# Mutating an antibody Fv against a clostridial ThiS family protein

The target was a ThiS family protein from Clostridia: MNITVQLYPPLKFPDGAEYHQLEVKEGLSIGDLLKRLEAEGAFGDYSYQAVFAMVENDVAINDYILKAGQTVKILLRPAGG

The starting Fv, with its heavy (HC) and light (LC) chains each numbered sequentially, was: VH: QVQLVQSGAEVKKPGSSVKVSCKASGGSIRNYIISWVRQAPGQGLEWMGWILAVLDMANYAQKFQGRVIITADESSNTAYMELNSLKSEDTAVYYCAKQNFYIRNAESDDDDRGVDIWGQGTMVTVSS VL: DIVLTQTPLSLPVSLGDQASISCRSSQSLLDSDGDTDLHWYLQKPGQSPKLLIYKVSNRASGVPDRFSGSGSGTDFTLKISRVEAEDLGVYFCSQFTLPNDSTFGAGTKLELK

Backbone model:
Amino acid sequence: MNITVQLYPPLKFPDGAEYHQLEVKEGLSIGDLLKRLEAEGAFGDYSYQAVFAMVENDVAINDYILKAGQTVKILLRPAGG
Amino acid sequence: QVQLVQSGAEVKKPGSSVKVSCKASGGSIRNYIISWVRQAPGQGLEWMGWILAVLDMANYAQKFQGRVIITADESSNTAYMELNSLKSEDTAVYYCAKQNFYIRNAESDDDDRGVDIWGQGTMVTVSS
Amino acid sequence: DIVLTQTPLSLPVSLGDQASISCRSSQSLLDSDGDTDLHWYLQKPGQSPKLLIYKVSNRASGVPDRFSGSGSGTDFTLKISRVEAEDLGVYFCSQFTLPNDSTFGAGTKLELK
Repeated sequence: MNITVQLYPPLKFPDGAEYHQLEVKEGLSIGDLLKRLEAEGAFGDYSYQAVFAMVENDVAINDYILKAGQTVKILLRPAGG
Repeated sequence: QVQLVQSGAEVKKPGSSVKVSCKASGGSIRNYIISWVRQAPGQGLEWMGWILAVLDMANYAQKFQGRVIITADESSNTAYMELNSLKSEDTAVYYCAKQNFYIRNAESDDDDRGVDIWGQGTMVTVSS
Repeated sequence: DIVLTQTPLSLPVSLGDQASISCRSSQSLLDSDGDTDLHWYLQKPGQSPKLLIYKVSNRASGVPDRFSGSGSGTDFTLKISRVEAEDLGVYFCSQFTLPNDSTFGAGTKLELK
């Protein structure tokens, strides 16, 4: 299935693109996607634990199972307390 | 129905700390964005910060950075707000509120949009 | 750093009047996704605030259709087509965008003439 991944600054794909379409297997979770993107260098020096995901403007947690055609937006977590 | 029940009123001396609890029932705080908002007597609403426990993610208003600590205990289904180094201007009603957001997870097709729950408020009085 | 400016701060009305409350943001609330996290609350005396309108124009559960929200960018409006006694209180606009901070307008007191 195909999904779109959009990275928000300062996150960027290694090629400098803001978004990629990815072919992924059905049943892929947000957690699996984040680990894959970290391994592919999409987060630079940030770990996948420093980001969070949104799907269609809703927060998506790690166990959410992606559906074909969805856009996943990935942002840095706020600095926090 | 989701409900948020807060701890009782407190009277504190300047320089001390207060920790207000916010217990959820009818749902799990793990998946809620819980905001803390205060209201001084006769004044408007002032946001203090929020927490999303499932992501271990929190944010604080600049004014309270370094004085406020917001936490969640999933086992007791309770969020907490601790405010340190209290001053007389910290006298206010303190509210917790579940934000109107939908959280996507493995089991959820439910839509919580249009549902917003506030606790009953906790009066904190800071006086000598 | 977002400031929400509400006008008027006090709005005296007769029952049955149309009421209109403005909220102006110091910067655009339109995010890169085309979404706008501008909300409206009503606080009645002695009560917690209650959500009326979320994301500019969506009525919260149980809110009568005499309430409507509109606007874009920096300028937003809450309208009540026919004011009823239970509508009296203080109205707040608020903005909240993940992962950012939240802010509230100063409030508009809707009260009888």

All structures and effects here were predicted by computer, and none was tested at the bench.

## Round 1: HC L55G/R104L

HC L55G/R104L was predicted to be highly detrimental to binding relative to the starting design, which remained the incumbent. HC R104 had formed salt bridges with target E56 and D58 and hydrogen bonds with target V55, V59, I61 and Y64, while HC L55 had rested against target I61. The mutant could not be placed reliably. Leucine cannot reproduce arginine's polar network, and glycine offers no side chain for packing, so either change could have contributed.

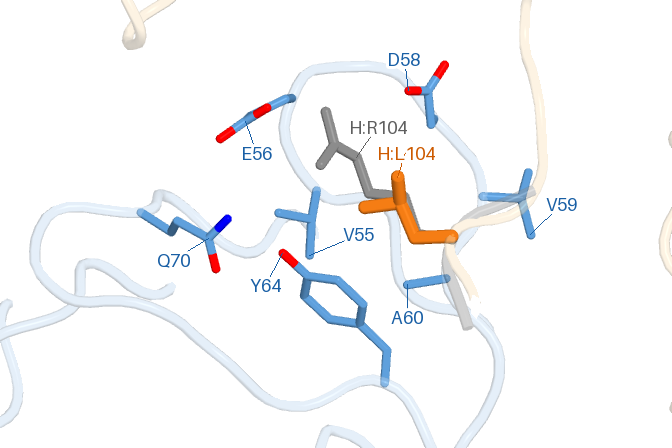
HC R104L beside target V55, E56, D58 and Y64, with the old side chain gray, the new one orange and target residues blue. Throughout, dashed lines are the polar contacts of just the one model drawn; some don't hold up in repeat predictions, and the text doesn't count them.

## Round 2: HC D109E/R113Y

According to the prediction, HC D109E/R113Y made the Fv no better or worse at holding the target, and it was not kept. HC Y113 replaced a salt bridge to target D58 with a hydrogen bond, and HC E109 gave up a glancing contact with target K67. New packing of HC F101 against target N57, D58 and V59 may have compensated.

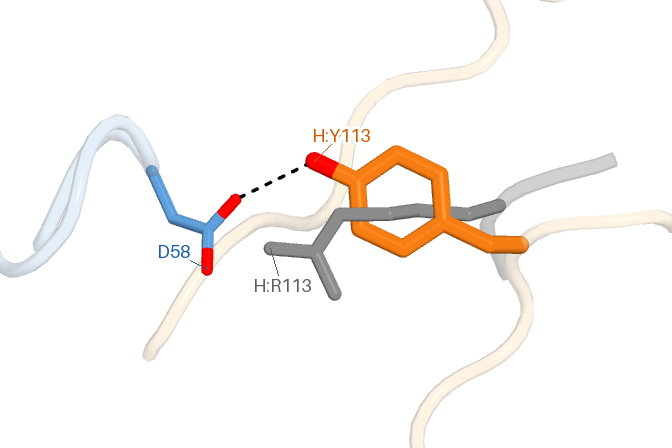
HC R113Y beside target D58.

## Round 3: HC M57Q/A106W

When HC M57Q/A106W was introduced, the modelled complex was far weaker, so the incumbent stood. HC M57 had lain against target F52, R77 and P78, and HC A106 against target D63, to which its backbone hydrogen-bonded. No dependable binding mode emerged. Glutamine may have been too polar for the first site, or tryptophan too bulky for the second.

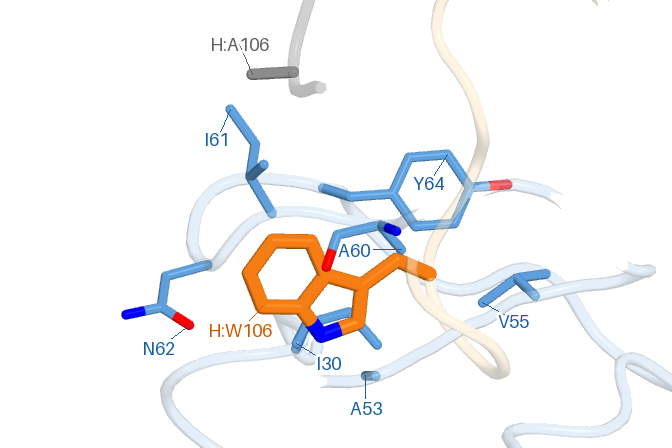
HC A106W laid onto the earlier design's pose, near target residues including A60, I61, N62 and Y64.

## Round 4: HC R113H/LC D33I

With HC R113H/LC D33I, the complex was predicted to hold about as before, and the pair was dropped. HC H113 hydrogen-bonded to target D58 in place of the salt bridge. LC I33 exchanged a salt bridge with target K73 for packing against target E56, N57 and T71, and HC R104 lost its bridge to target E56. These particular charge pairs therefore seemed replaceable.

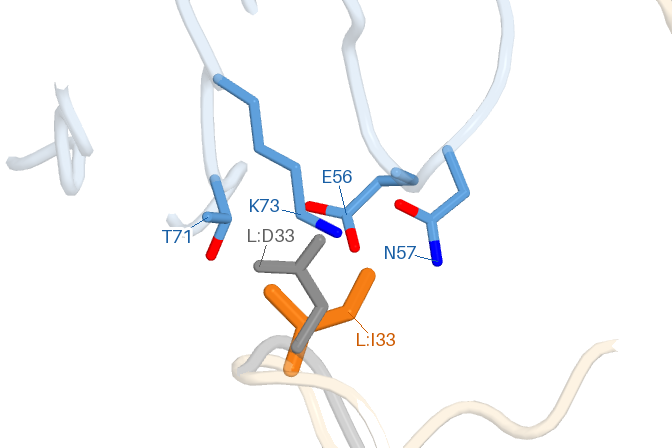
LC D33I near target E56, N57, T71 and K73, with the old binder laid onto the new pose.

## Round 5: HC Y102W/D109S

HC Y102W/D109S was expected to be neutral for binding relative to the incumbent, which stayed. HC W102 leaned on target D58 as the tyrosine had and added a backbone hydrogen bond with target V59, while HC S109 made no lasting contact. Either aromatic ring appeared adequate at HC 102.

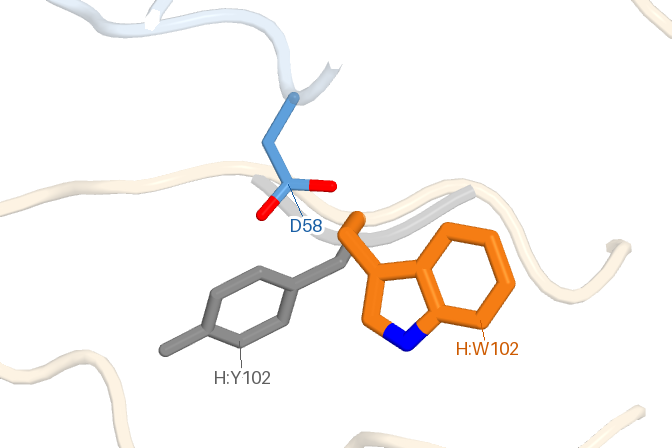
HC Y102W beside target D58.

## Round 6: HC L55P/N105K

According to the prediction, HC L55P/N105K made the Fv worse at holding the target, and it was discarded. Both original residues had touched target I61, and the HC L55 backbone had hydrogen-bonded to target R77. The mutant's placement was uncertain. Proline may have distorted CDR-H2, or the long, charged lysine may have suited the hydrophobic target I61 poorly.

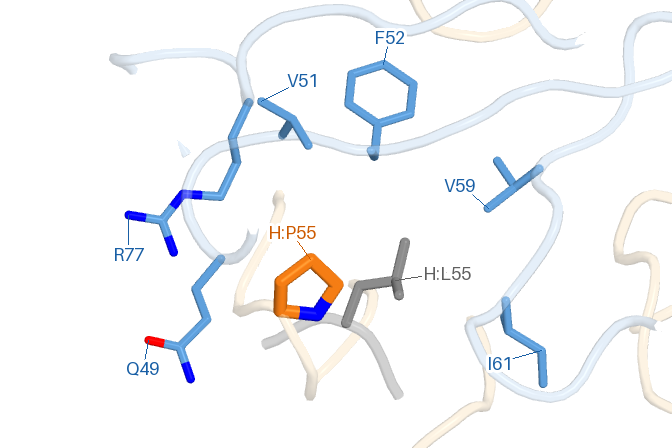
HC L55P near target F52, V59, I61 and R77.

## Round 7: HC N31L/LC S32D

When HC N31L/LC S32D was introduced, the computed complex was tighter, and this variant became the incumbent. HC L31 grazed target I61, whereas the asparagine had made no steady contact. LC D32 kept the serine's hydrogen bond to target Y8. Extra hydrophobic cover or a stronger hydrogen-bond acceptor could have helped, but the small contact changes did not settle which.

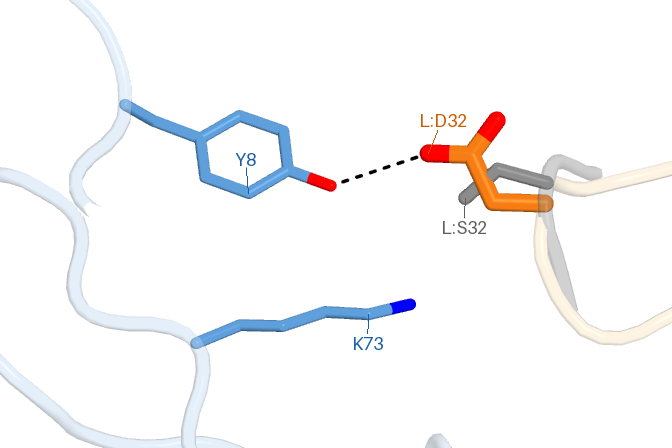
LC S32D near target Y8 and K73, with the old binder laid onto the new pose.

## Round 8: HC L31V/LC L98F

Owing to HC L31V/LC L98F, the modelled complex weakened, and neither mutation was kept. HC V31 still grazed target I61. LC L98 had sat against target M54, but phenylalanine met target F52 and V59 instead, while HC N59 and HC Y60 lost their packing with target P78 and G80. The larger ring may have nudged the target out of position.

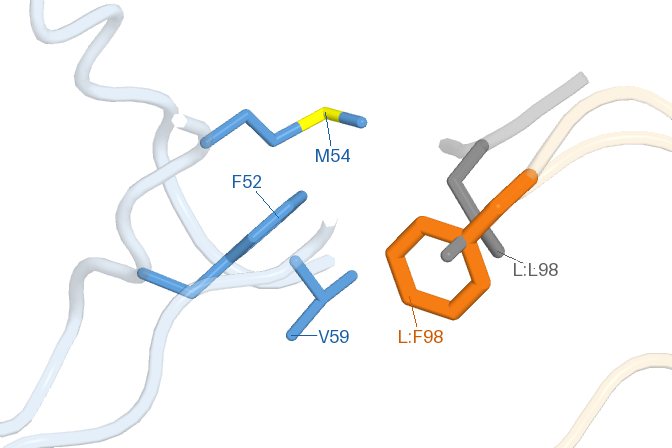
LC L98F near target F52, M54 and V59.

## Round 9: HC A106P

HC A106P was predicted to be neutral for binding and did not displace the incumbent. Proline, which has no amide hydrogen, lost the backbone hydrogen bond to target D63 but nestled against target I61 and D63. That packing, with a regained hydrogen bond from HC R104 to target Y64, plausibly balanced the loss.

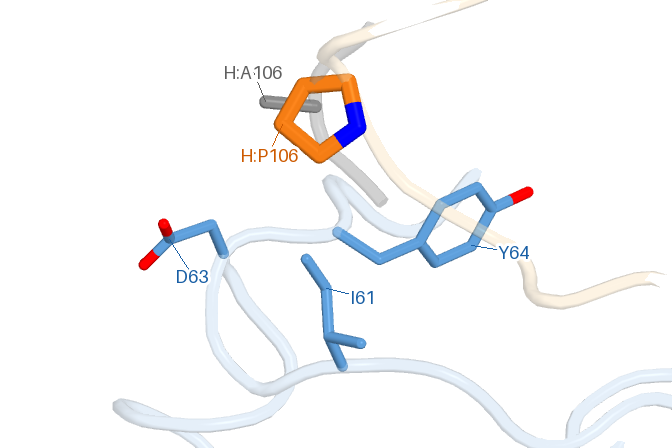
HC A106P near target I61, D63 and Y64.

## Round 10: LC N100M

According to the prediction, LC N100M made the Fv better at holding the target, and it was carried forward. Neither side chain at this CDR-L3 position made steady contact with the target, so direct contacts did not explain the gain. HC Y60 picked up a hydrogen bond to the target G80 backbone, hinting at an indirect effect on how the Fv sat.

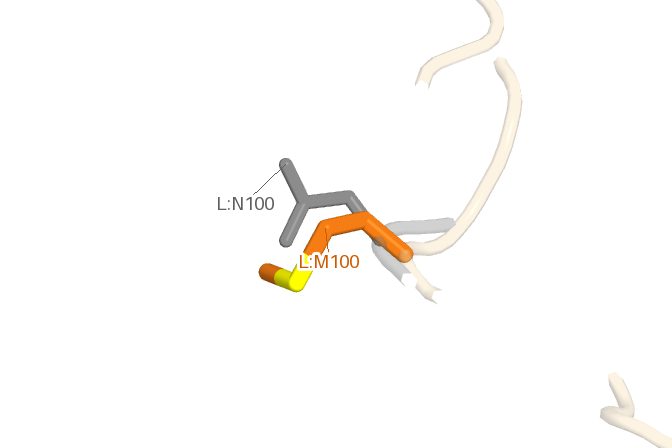
LC N100M, with no target residue near enough to draw.

## Round 11: HC M57Y/LC D32M

When HC M57Y/LC D32M was introduced, the predicted complex was far weaker, and the incumbent remained. HC Y57 still met target R77 and P78 but no longer F52, and LC M32 lost faint contacts with target Q6 and Y8. HC N59 and HC Y60 also let go of target P78 and G80. Together with round 3, this suggested that flexible, nonpolar methionine suited HC 57, although neither round changed it alone.

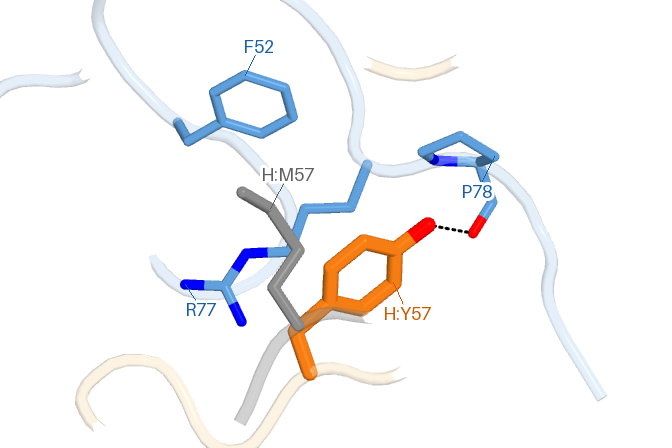
HC M57Y near target F52, R77 and P78.

## Round 12: LC F96Y/P99M

With LC F96Y/P99M, the modelled complex stayed about as strong as before, and the pair was left behind. LC 96 had no steady target contact with either ring. LC P99 had touched target F52 and L75, whereas methionine touched target F52 and P78, apparently an even trade of nonpolar contacts.

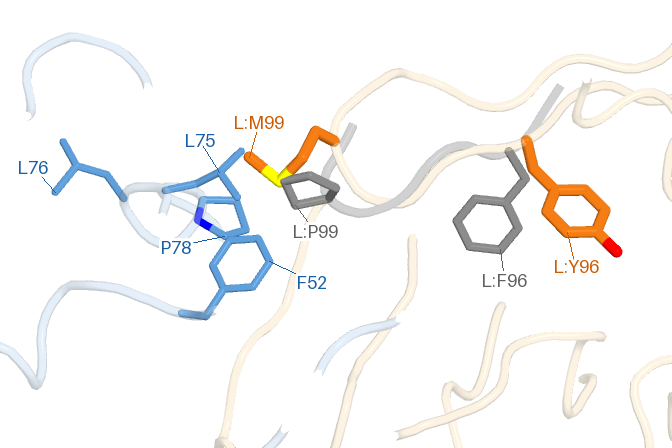
LC F96Y/P99M with target F52, L75, L76 and P78.

## Round 13: HC R104N/A106N

HC R104N/A106N was expected to be detrimental to binding relative to the incumbent and was rejected. HC N104 preserved the backbone pairing with target V59 and I61 but lost the salt bridges to target E56 and D58. HC N106 hydrogen-bonded to the backbone of target D63 and I65, while HC L55 left target I61 and HC Y60 lost its bond to target G80. As in round 1, a shorter, neutral residue seemed a poor substitute for arginine, though the second mutation could have shared the blame.

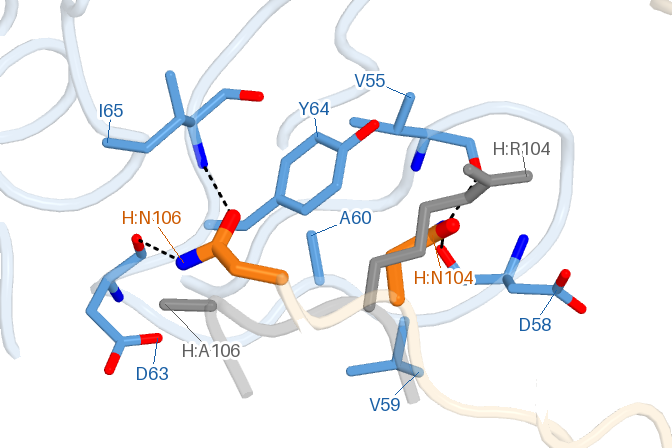
HC R104N/A106N near target V55, D58, V59, D63, Y64 and I65.

## Round 14: LC D32S/P99A

According to the prediction, LC D32S/P99A left the Fv's hold about the same, so the incumbent stayed. LC S32 only brushed target Y8 and K73. LC A99 lost target F52 and just reached L75, while HC I103 gained packing against target V59. Tolerance of the restored serine suggested that LC D32 was not essential to the gain in round 7.

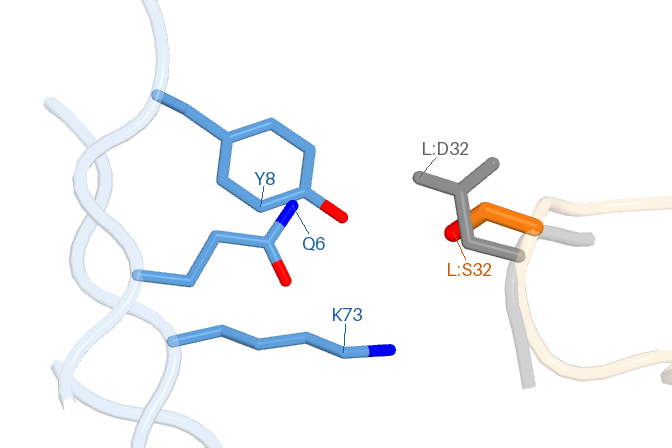
LC D32S near target Q6, Y8 and K73.

## Round 15: HC R30L

When HC R30L was introduced, the computed complex was weaker, so arginine was retained. It had only skimmed target I61, and leucine made no lasting contact. HC L52 gained packing with target V59, while HC Y60 lost its hydrogen bond to target G80. These shifts explained little, though the positive charge may have complemented the acidic target from a distance.

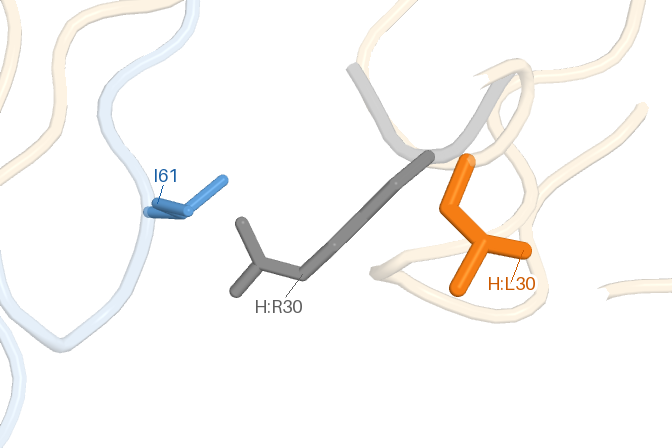
HC R30L near target I61.

## Round 16: HC N105S/LC D35I

Owing to HC N105S/LC D35I, the predicted complex strengthened, giving a new incumbent. HC S105 stayed against target I61, and LC I35 turned a marginal contact with target N57 into real packing. HC R104 regained its hydrogen bond to target Y64, although HC Y60 lost its bond to target G80. Removing a negative charge near the target's acidic loop may have helped, but neither mutation was tried alone.

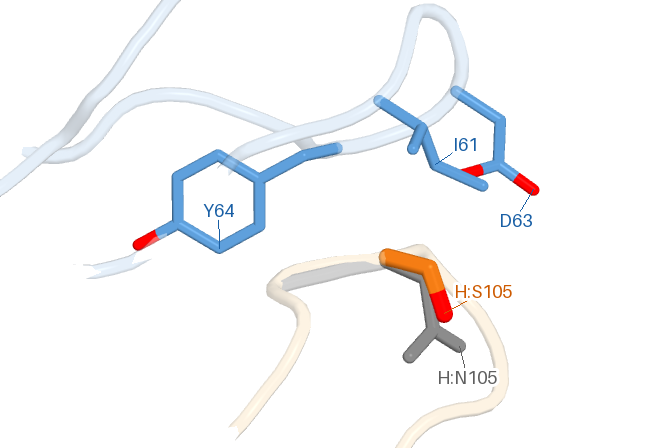
HC N105S near target I61, D63 and Y64.

## Round 17: HC D56S/I103G

HC D56S/I103G was predicted to be strongly detrimental to binding, and the incumbent stood. Both original residues had made only light contacts, HC D56 with target R77 and HC I103 with target V59 and I61. HC S56 remained peripheral and HC G103 lost contact, but their neighbors moved: HC Y102 left target D58, HC R104 left target V55, and HC A106 paired with the target V59 backbone. Glycine's flexibility may have let CDR-H3 slip out of register.

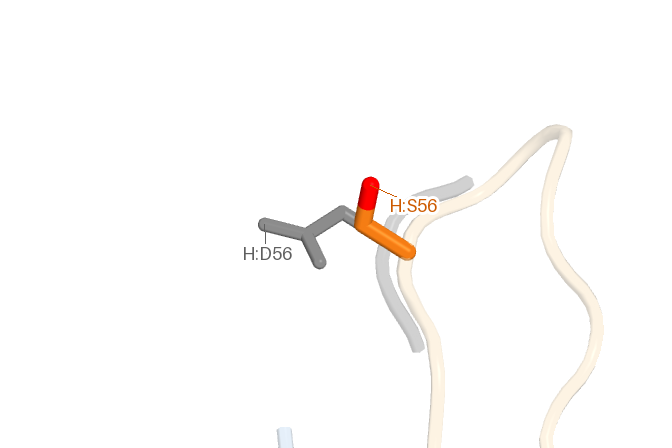
HC D56S, with no target residue near enough to draw.

## What the predictions favored

The best design came from round 16, carried HC N31L/N105S and LC S32D/D35I/N100M, and was predicted to bind far better than the start: VH: QVQLVQSGAEVKKPGSSVKVSCKASGGSIRLYIISWVRQAPGQGLEWMGWILAVLDMANYAQKFQGRVIITADESSNTAYMELNSLKSEDTAVYYCAKQNFYIRSAESDDDDRGVDIWGQGTMVTVSS VL: DIVLTQTPLSLPVSLGDQASISCRSSQSLLDDDGITDLHWYLQKPGQSPKLLIYKVSNRASGVPDRFSGSGSGTDFTLKISRVEAEDLGVYFCSQFTLPMDSTFGAGTKLELK

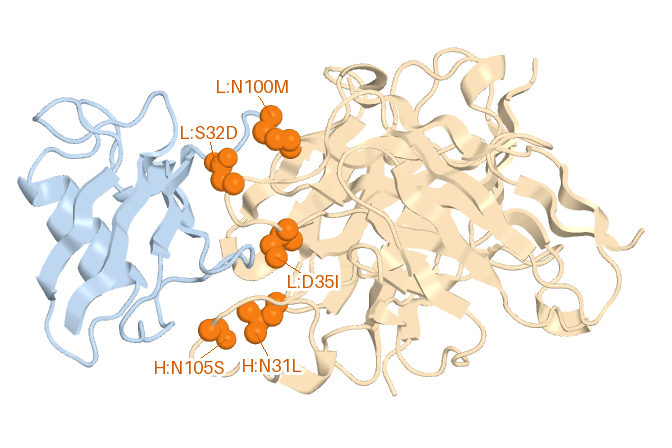
The final complex, with the target pale blue, the binder pale orange and the side chains that differ from the start as orange spheres.

The predictions favored arginine at HC 104, pairing with target E56 and D58 while its backbone bonded to target V59 and I61. They also favored nonpolar cover from CDR-H2, with HC V54 and HC L55 on target I61, HC W50 on target P78, and HC M57 across target F52, R77 and P78. Gains came around this core, with leucine at HC 31, methionine at LC 100, and serine at HC 105 together with isoleucine at LC 35. Only LC N100M earned its credit alone.

HC 102, 109 and 113 and LC 33, 96 and 99 tolerated the substitutions tried. The predictions argued against replacing HC R30 with leucine and, on evidence from paired mutations, against neutral residues at HC 104, glycine or proline at HC 55, glutamine or tyrosine at HC 57, glycine at HC 103, and large aromatic rings at HC 106 or LC 98.